Nanobody mutations against a DUF2795 domain-containing protein

The target was a DUF2795 domain-containing protein from Cupriavidus, and the binder was a 118-residue nanobody. All structures and outcomes here came from computation, and none was measured in a lab.

Target sequence: MTTRTKQDHGTRSQAGEQGGKSGGGEDTGMPNPIELQRALKGVDYPASRDQLLDKAREAGADASITEALEGIPDREYEDPAQVSEAVAHKR

Starting nanobody: QVQLQESGGGLVQPGGSLRLSCIASGRTSSIYLMGWFRQVPGKERTFVSGILWRIGVTYYVNSVKGRFTISRDRAKNTVYLQMNSLKPEDTAVYYCAAVLNYDYTDYWGQGTQVTVSS

In silico complex, binder last:
Amino acid sequence: MTTRTKQDHGTRSQAGEQGGKSGGGEDTGMPNPIELQRALKGVDYPASRDQLLDKAREAGADASITEALEGIPDREYEDPAQVSEAVAHKR
Amino acid sequence: QVQLQESGGGLVQPGGSLRLSCIASGRTSSIYLMGWFRQVPGKERTFVSGILWRIGVTYYVNSVKGRFTISRDRAKNTVYLQMNSLKPEDTAVYYCAAVLNYDYTDYWGQGTQVTVSS
Repeated sequence: MTTRTKQDHGTRSQAGEQGGKSGGGEDTGMPNPIELQRALKGVDYPASRDQLLDKAREAGADASITEALEGIPDREYEDPAQVSEAVAHKR
Repeated sequence: QVQLQESGGGLVQPGGSLRLSCIASGRTSSIYLMGWFRQVPGKERTFVSGILWRIGVTYYVNSVKGRFTISRDRAKNTVYLQMNSLKPEDTAVYYCAAVLNYDYTDYWGQGTQVTVSS
């Protein structure tokens, strides 16, 4: 949503998207909880926020997922439910 | 492992309503998320709505917001999708899905057909 610079290369601009979305996320920038769960498959719980982020990046997760994970409290999570609930509280 | 059984589909006129139900059985104590997807022939299943099982936070794809309401009854291990103001483009097979803690497999029902047509 917050888009500033467009065009330019070599800058530190993040997330340059342009193409359509496919699958059921056409109209929201917020990750649905099933996409979050898919990005975190294989995590060994308990897991820290950094371990969750590492796993999501390894799986090639979309920026919306990594941004959501960056916003949760920096603590140990005991199971996938706690992670999804933490992401939901950040809204 | 969990089994999911949908019900409530059918034929309805544009502007009508249907209520889908999905009952979970088996190892239901680990469910942390349930939801609904839909599929039109020749296309991939797409997300419709989901609910976090313990805290009740709901999610919707934008095309159904204001028309569909997901809810759950934890005592009956059942999730519902109330579908109002139905449109022909809502025609699809609707699948119930569940996600469990510590299990990396998504669980699916066999689907229930919803047809919105004059």

Numbering runs sequentially along each chain, without an antibody numbering scheme. The starting design sat across two helical stretches of the target. On one, the nanobody's Leu33, Phe37, Tyr59 and Val99 gathered around target Pro33, Ile34 and Gln37, with framework Phe47 against the adjoining target Asn32. On the other, CDR1 Tyr32 lay over target Pro80, Ala81 and Ser84, while CDR2 covered target Ser84, Glu85 and Ala88, its Arg54 forming a salt bridge with Glu85. In CDR3, Asn101, Tyr102 and Tyr104 hydrogen-bonded to the target backbone at Ala81, Glu78, Lys41 and Val43.

Each mutant was built from, and compared with, the best design up to that point, called the working design.

1. Y59L replaced a CDR2 tyrosine that rested against target Pro33. The mutant was predicted to weaken binding and was dropped. Leucine still reached Pro33 and added target Met30 in a shifted pose. A flat aromatic face often stacks well on proline, and a branched side chain was probably a poorer partner.

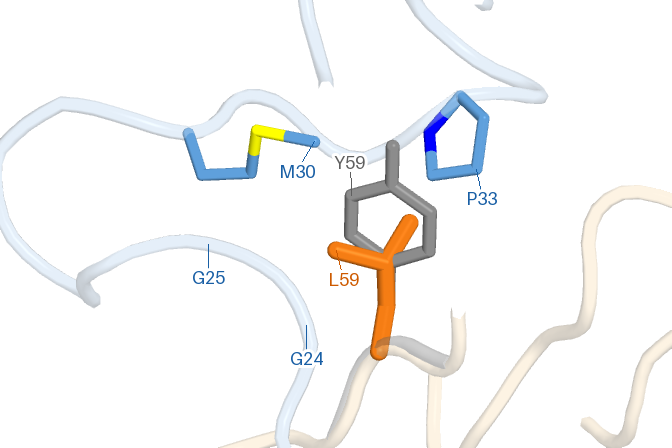
Y59L near target Met30 and Pro33, with the old side chain in gray, the new one in orange and target residues in blue. Only one of the repeated predictions is pictured each time, with dashes for its possible hydrogen bonds; the text goes by what most predictions agree on, which may be fewer bonds.

2. L52K put a lysine in CDR2, where leucine had contacted target Ser84 and Glu85. This was predicted to diminish binding sharply, so Leu52 stayed. The mutant could not be placed reliably on the target, leaving no new contacts to interpret. Although lysine might seem a natural partner for Glu85, the site may have needed nonpolar bulk and been too enclosed for a charge.

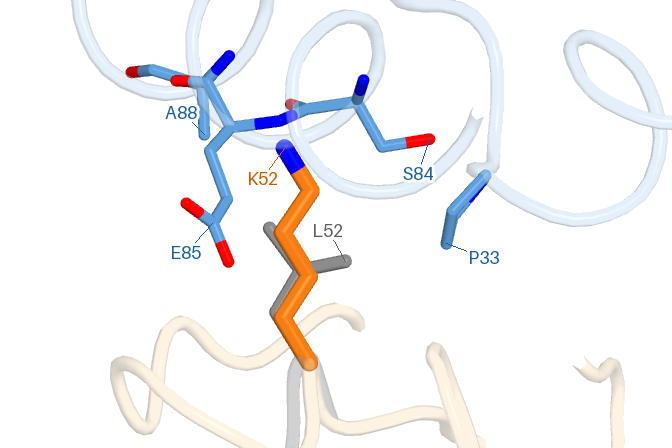
L52K laid onto the earlier pose, near target Pro33, Ser84, Glu85 and Ala88.

3. Y32L changed the CDR1 tyrosine lying over target Pro80, Ala81 and Ser84. Predicted binding was about the same, and the mutation was not adopted. Leucine held on to Pro80 and Ala81 and traded Ser84 for target Gln37, apparently an even exchange in this background.

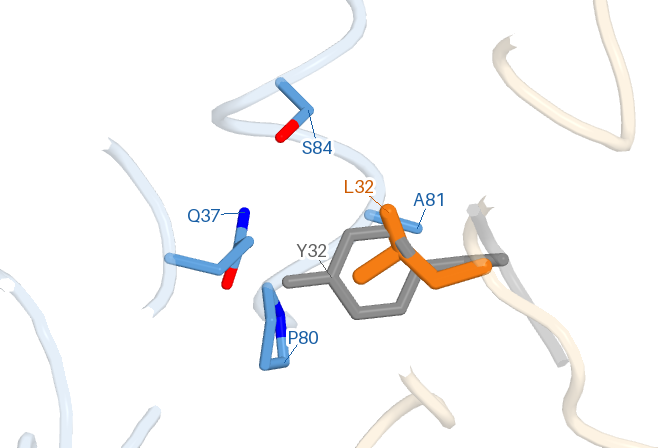
Y32L beside target Gln37, Pro80, Ala81 and Ser84.

4. L33F enlarged the CDR1 residue facing target Pro33 and Ile34. It was predicted to boost binding, and this mutant became the working design. Phenylalanine touched the same partners, while the pose adjusted and the nanobody's Tyr59 gained contact with target Asn32. The broader ring likely covered the hydrophobic patch more fully.

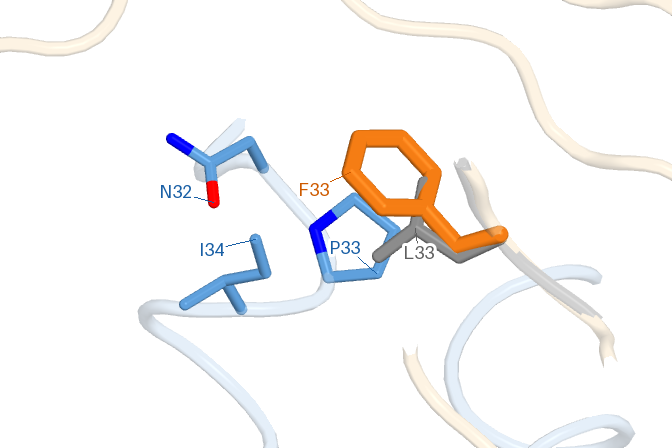
L33F beside target Asn32, Pro33 and Ile34.

5. V99L lengthened a CDR3 valine that, in the current pose, touched target Ile34. The mutation was predicted to strengthen binding and was carried forward with L33F. Leucine spanned target Pro33, Ile34 and Gln37, so its extra reach probably filled space that valine had left open.

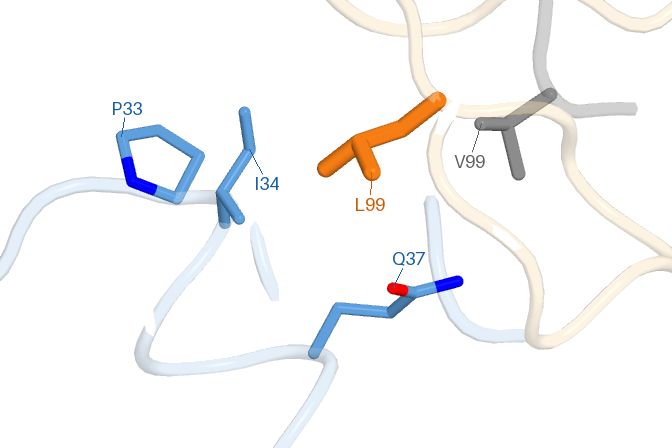
V99L beside target Pro33, Ile34 and Gln37.

6. Y32M put a flexible methionine in place of the CDR1 tyrosine, which now contacted target Pro80 and Ala81. Binding was predicted to weaken, and tyrosine was retained. Methionine kept both partners and added target Gln37, while the nanobody's Tyr102 gained contact with target Pro80 and a hydrogen bond to the target backbone at Glu78. These gains did not explain the result, though a flexible chain may have fitted less snugly than the ring.

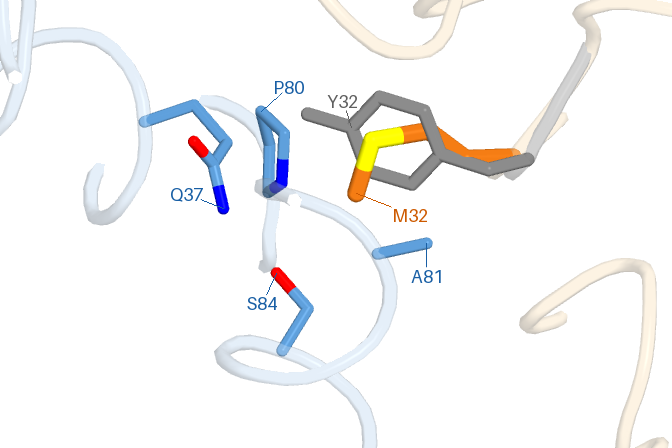
Y32M near target Gln37, Pro80, Ala81 and Ser84.

7. I55Y exchanged a CDR2 isoleucine that leaned on target Glu85 and His89. The swap was predicted to diminish binding and was set aside. Tyrosine stayed against Glu85 but lost His89, and the salt bridge between the nanobody's Arg54 and target Glu85 disappeared. The bulky ring plausibly disturbed how the loop sat on the helix.

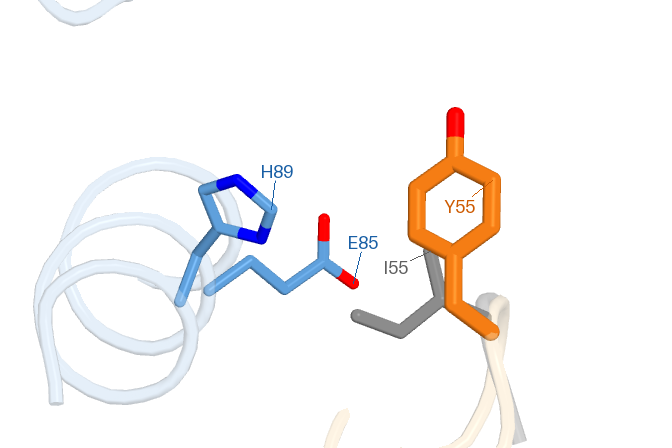
I55Y beside target Glu85 and His89.

8. L52T shortened the CDR2 leucine against target Ser84 and Glu85. It was predicted to weaken binding, so the working design was unchanged. Threonine lost those contacts and only grazed target Pro33 and Ala88. Together with L52K, this suggested that the position needed a side chain both nonpolar and long enough to reach the helix.

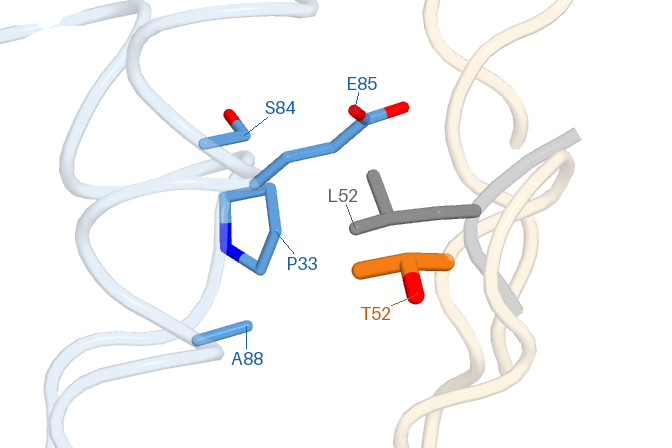
L52T near target Pro33, Ser84, Glu85 and Ala88.

9. A97W placed tryptophan at the base of CDR3, where alanine had only brushed target Ile34. Predicted binding hardly moved, and alanine stayed. Tryptophan made proper contact with Ile34, but the nanobody's Phe47 switched from target Asn32 to Ile34, and its Tyr59 lost target Met30. The gains and losses seemed to cancel.

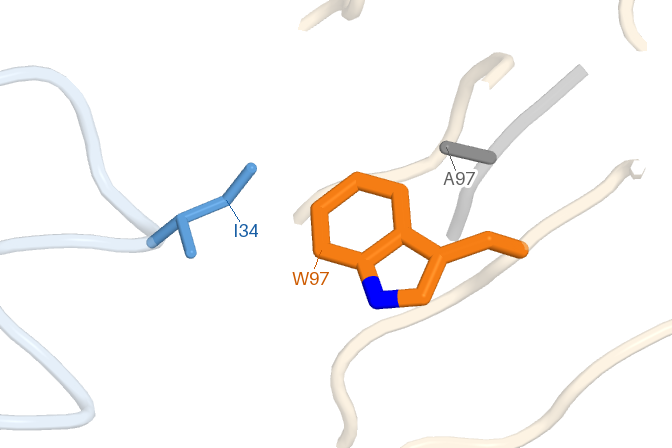
A97W beside target Ile34.

10. F33L restored the original CDR1 leucine in place of the phenylalanine on target Pro33 and Ile34, this time with Leu99 present. The reversion was predicted to diminish binding, and Phe33 was kept. Leucine touched the same partners, and the nanobody's Tyr32 even gained a hydrogen bond to target Gln37, but its Leu99 slipped off target Pro33. The ring may therefore have helped seat its neighbor as well as covering the patch itself.

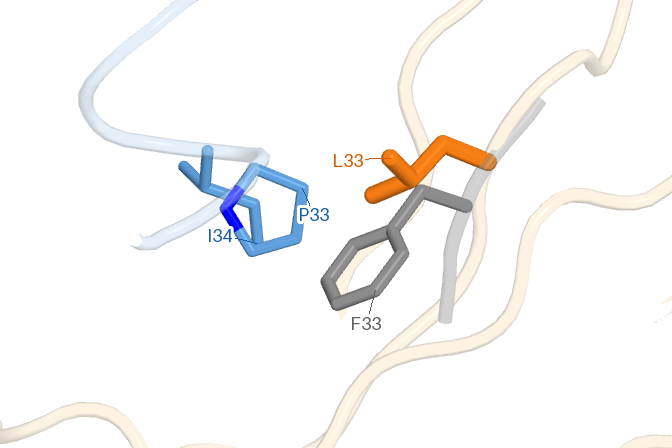
F33L beside target Pro33 and Ile34.

11. Y32L was tried again, now alongside Phe33 and Leu99, removing the CDR1 ring from target Pro80 and Ala81. Here it was predicted to weaken binding and was discarded. Leucine contacted Pro80, Ala81 and target Ser84, so no lost partner accounted for the decline. The contrast with mutant 3 suggested that the revised interface depended more on tyrosine's particular shape.

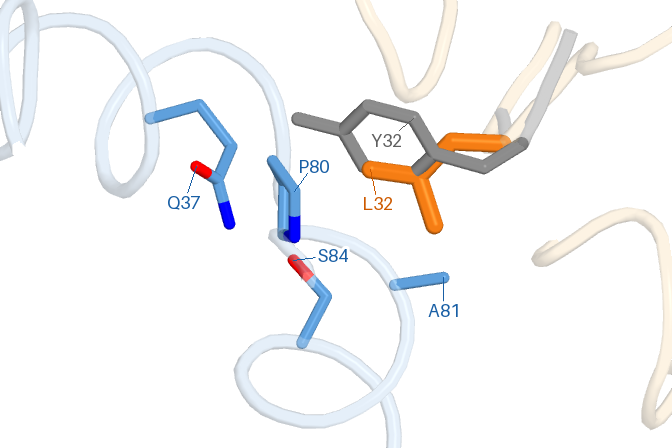
Y32L near target Gln37, Pro80, Ala81 and Ser84.

12. L100N made a CDR3 residue polar at a position with no consistent target contact. Binding was predicted to stay roughly level, and the mutation was not kept. Asparagine found no steady partner either. The nanobody's Tyr104 moved to target Pro80, giving up target Lys41, Gly42 and its hydrogen bond to the Val43 backbone, which suggested that this part of the loop had more than one acceptable arrangement.

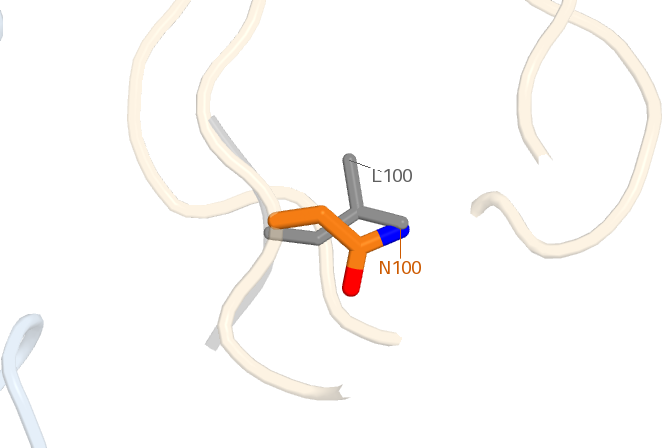
L100N, with no target residue close enough to be drawn.

13. T105S removed a methyl group from a CDR3 threonine that just skimmed target Gln37. It was predicted to make little difference to binding, so threonine remained. Serine had no lasting contact with the target, and the marginal one it gave up had probably contributed little.

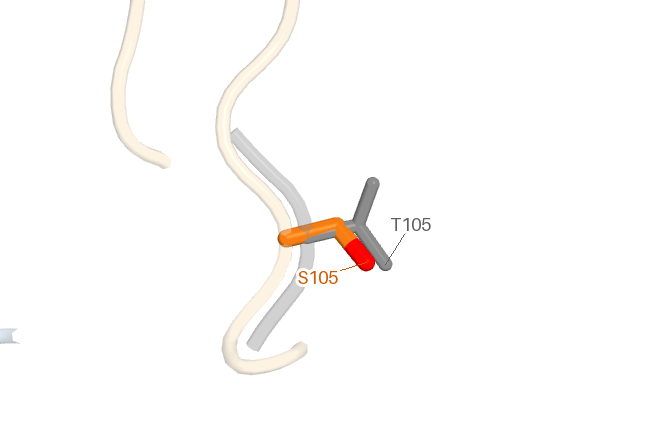
T105S, with no target residue near enough to show.

14. D103Q swapped an acidic CDR3 residue, only lightly touching target Gln37, for a longer neutral one. Predicted binding was essentially unchanged, and the working design stood. Glutamine made the same glancing contact, so the charge at this peripheral position seemed unimportant.

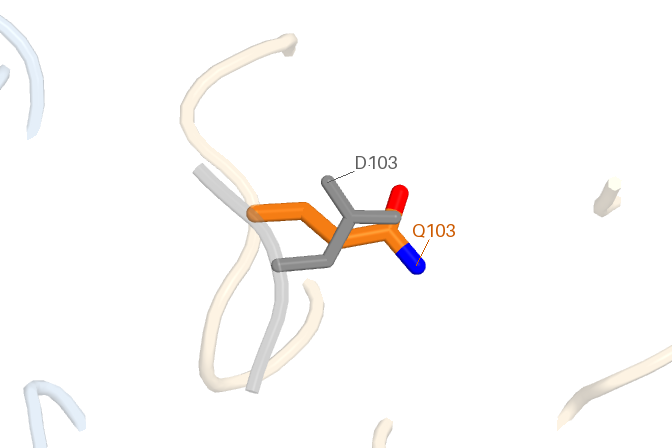
D103Q, with no target residue within drawing range.

15. Y32W brought a larger ring to the CDR1 site over target Pro80 and Ala81. The mutant was predicted to weaken binding greatly and was dropped. Tryptophan kept those partners and also reached target Pro33 and Ser84. Touching more of the target did not mean fitting it better, and the indole may have crowded the space between the helices.

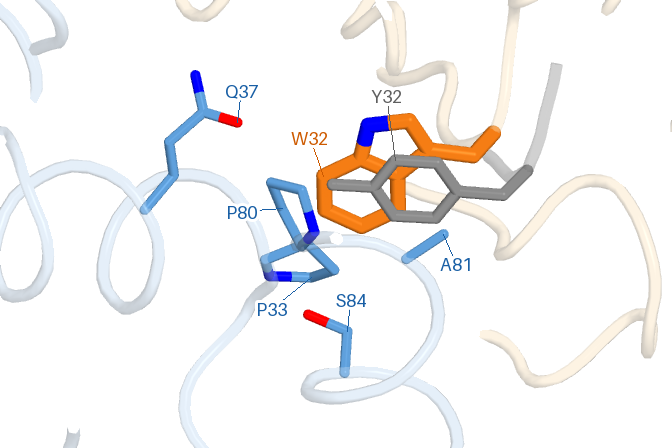
Y32W among target Pro33, Gln37, Pro80, Ala81 and Ser84.

16. Y32F removed only the hydroxyl from the CDR1 tyrosine on target Pro80 and Ala81. It was predicted to diminish binding steeply, and tyrosine again stayed. Phenylalanine kept both contacts and added target Gln37, but the pose shifted. The nanobody's Phe37, Phe47 and Tyr59 gained target Asn32, Pro33 and Ala88, respectively, while its Arg54 lost the salt bridge to target Glu85, its Leu99 left target Pro33 and its Asn101 left target Asp79. The hydroxyl may have helped orient the nanobody, although it showed no hydrogen bond to the target in the working design.

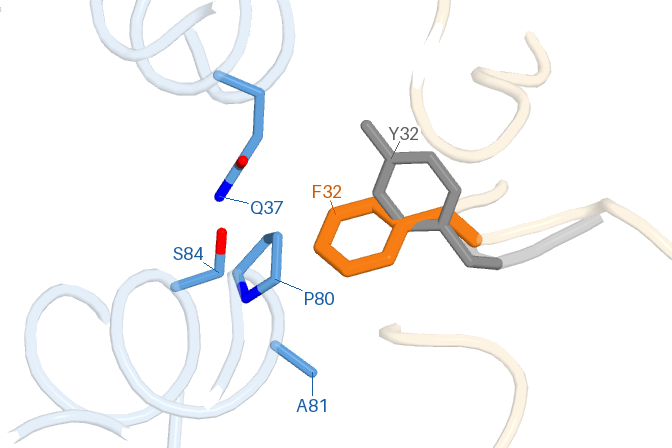
Y32F near target Gln37, Pro80, Ala81 and Ser84.

17. D106P replaced a CDR3 aspartate that formed a salt bridge with target Arg38. The mutation was predicted to boost binding and joined L33F and V99L in the working design. With the salt bridge gone and the pose shifted, proline settled against target Ile34. Exposed ion pairs often contribute little because water competes for them, so extra nonpolar cover, and perhaps a stiffer loop, could have outweighed the loss.

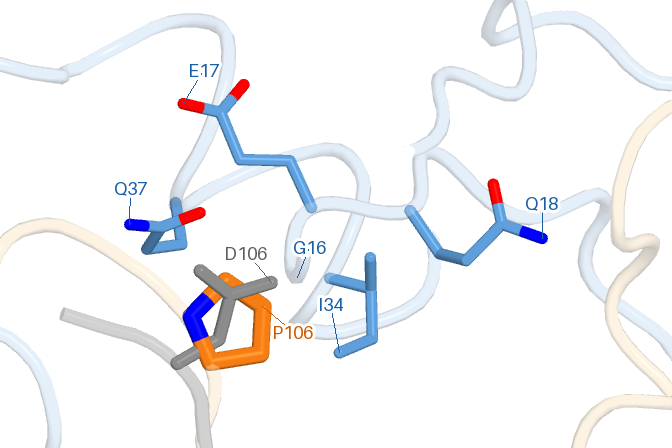
D106P near target Gly16, Glu17, Gln18, Ile34 and Gln37.

18. Y32L was made in the design carrying Pro106, where the CDR1 tyrosine still lay on target Pro80 and Ala81. Binding was predicted to weaken severely, so the mutation was not adopted. Leucine touched Ala81 and target Ser84 but lost Pro80. The nanobody's Tyr104 gained target Leu40, but its Leu52 left Ser84, and its Asn101 lost both target Asp79 and the hydrogen bond to the Ala81 backbone. Tyrosine had apparently come to support the contacts around it.

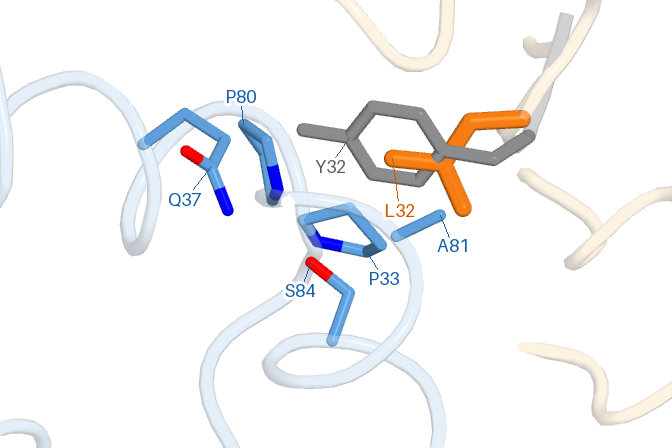
Y32L among target Pro33, Gln37, Pro80, Ala81 and Ser84.

The best design overall was mutant 17, carrying L33F, V99L and D106P. It was predicted to bind far more strongly than the starting nanobody, and its interface was modelled with confidence.

Final nanobody: QVQLQESGGGLVQPGGSLRLSCIASGRTSSIYFMGWFRQVPGKERTFVSGILWRIGVTYYVNSVKGRFTISRDRAKNTVYLQMNSLKPEDTAVYYCAALLNYDYTPYWGQGTQVTVSS

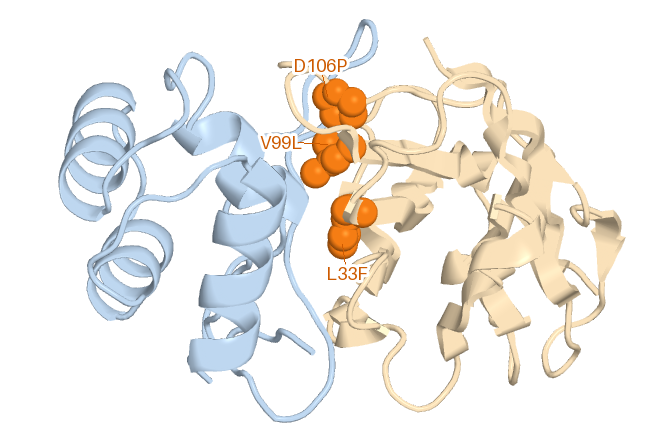
The whole final complex, with the target in pale blue, the nanobody in pale orange and the side chains that differ from the start as orange spheres.

The predictions favored, above all, fuller hydrophobic cover of target Pro33 and Ile34. Each retained mutation faced that patch: an aromatic ring at nanobody position 33, a leucine at 99 and a proline at 106, the last even at the price of a salt bridge. The nanobody's Phe37, Phe47 and Tyr59 completed the cover around target Asn32 to Ile34, with tyrosine preferred to leucine at 59.

Along the other helix, the predictions favored preserving the existing fit. That meant tyrosine at nanobody position 32 over target Pro80 and Ala81, a nonpolar leucine at 52 against target Ser84, and a compact isoleucine at 55 beside target Glu85 and His89. The Arg54 salt bridge and the hydrogen bonds from the nanobody's Asn101 and Tyr102 to target Glu78, Asp79 and Ala81 were also present in the final model, though those nanobody residues were never mutated.

The changes to avoid, by these predictions, were a charged or short polar residue at nanobody position 52, a bulky ring at 55, and any of the tested replacements for Tyr32 once the hydrophobic patch was better filled, even phenylalanine. The substitutions tried at nanobody positions 97, 100, 103 and 105 were tolerated but offered no predicted gain.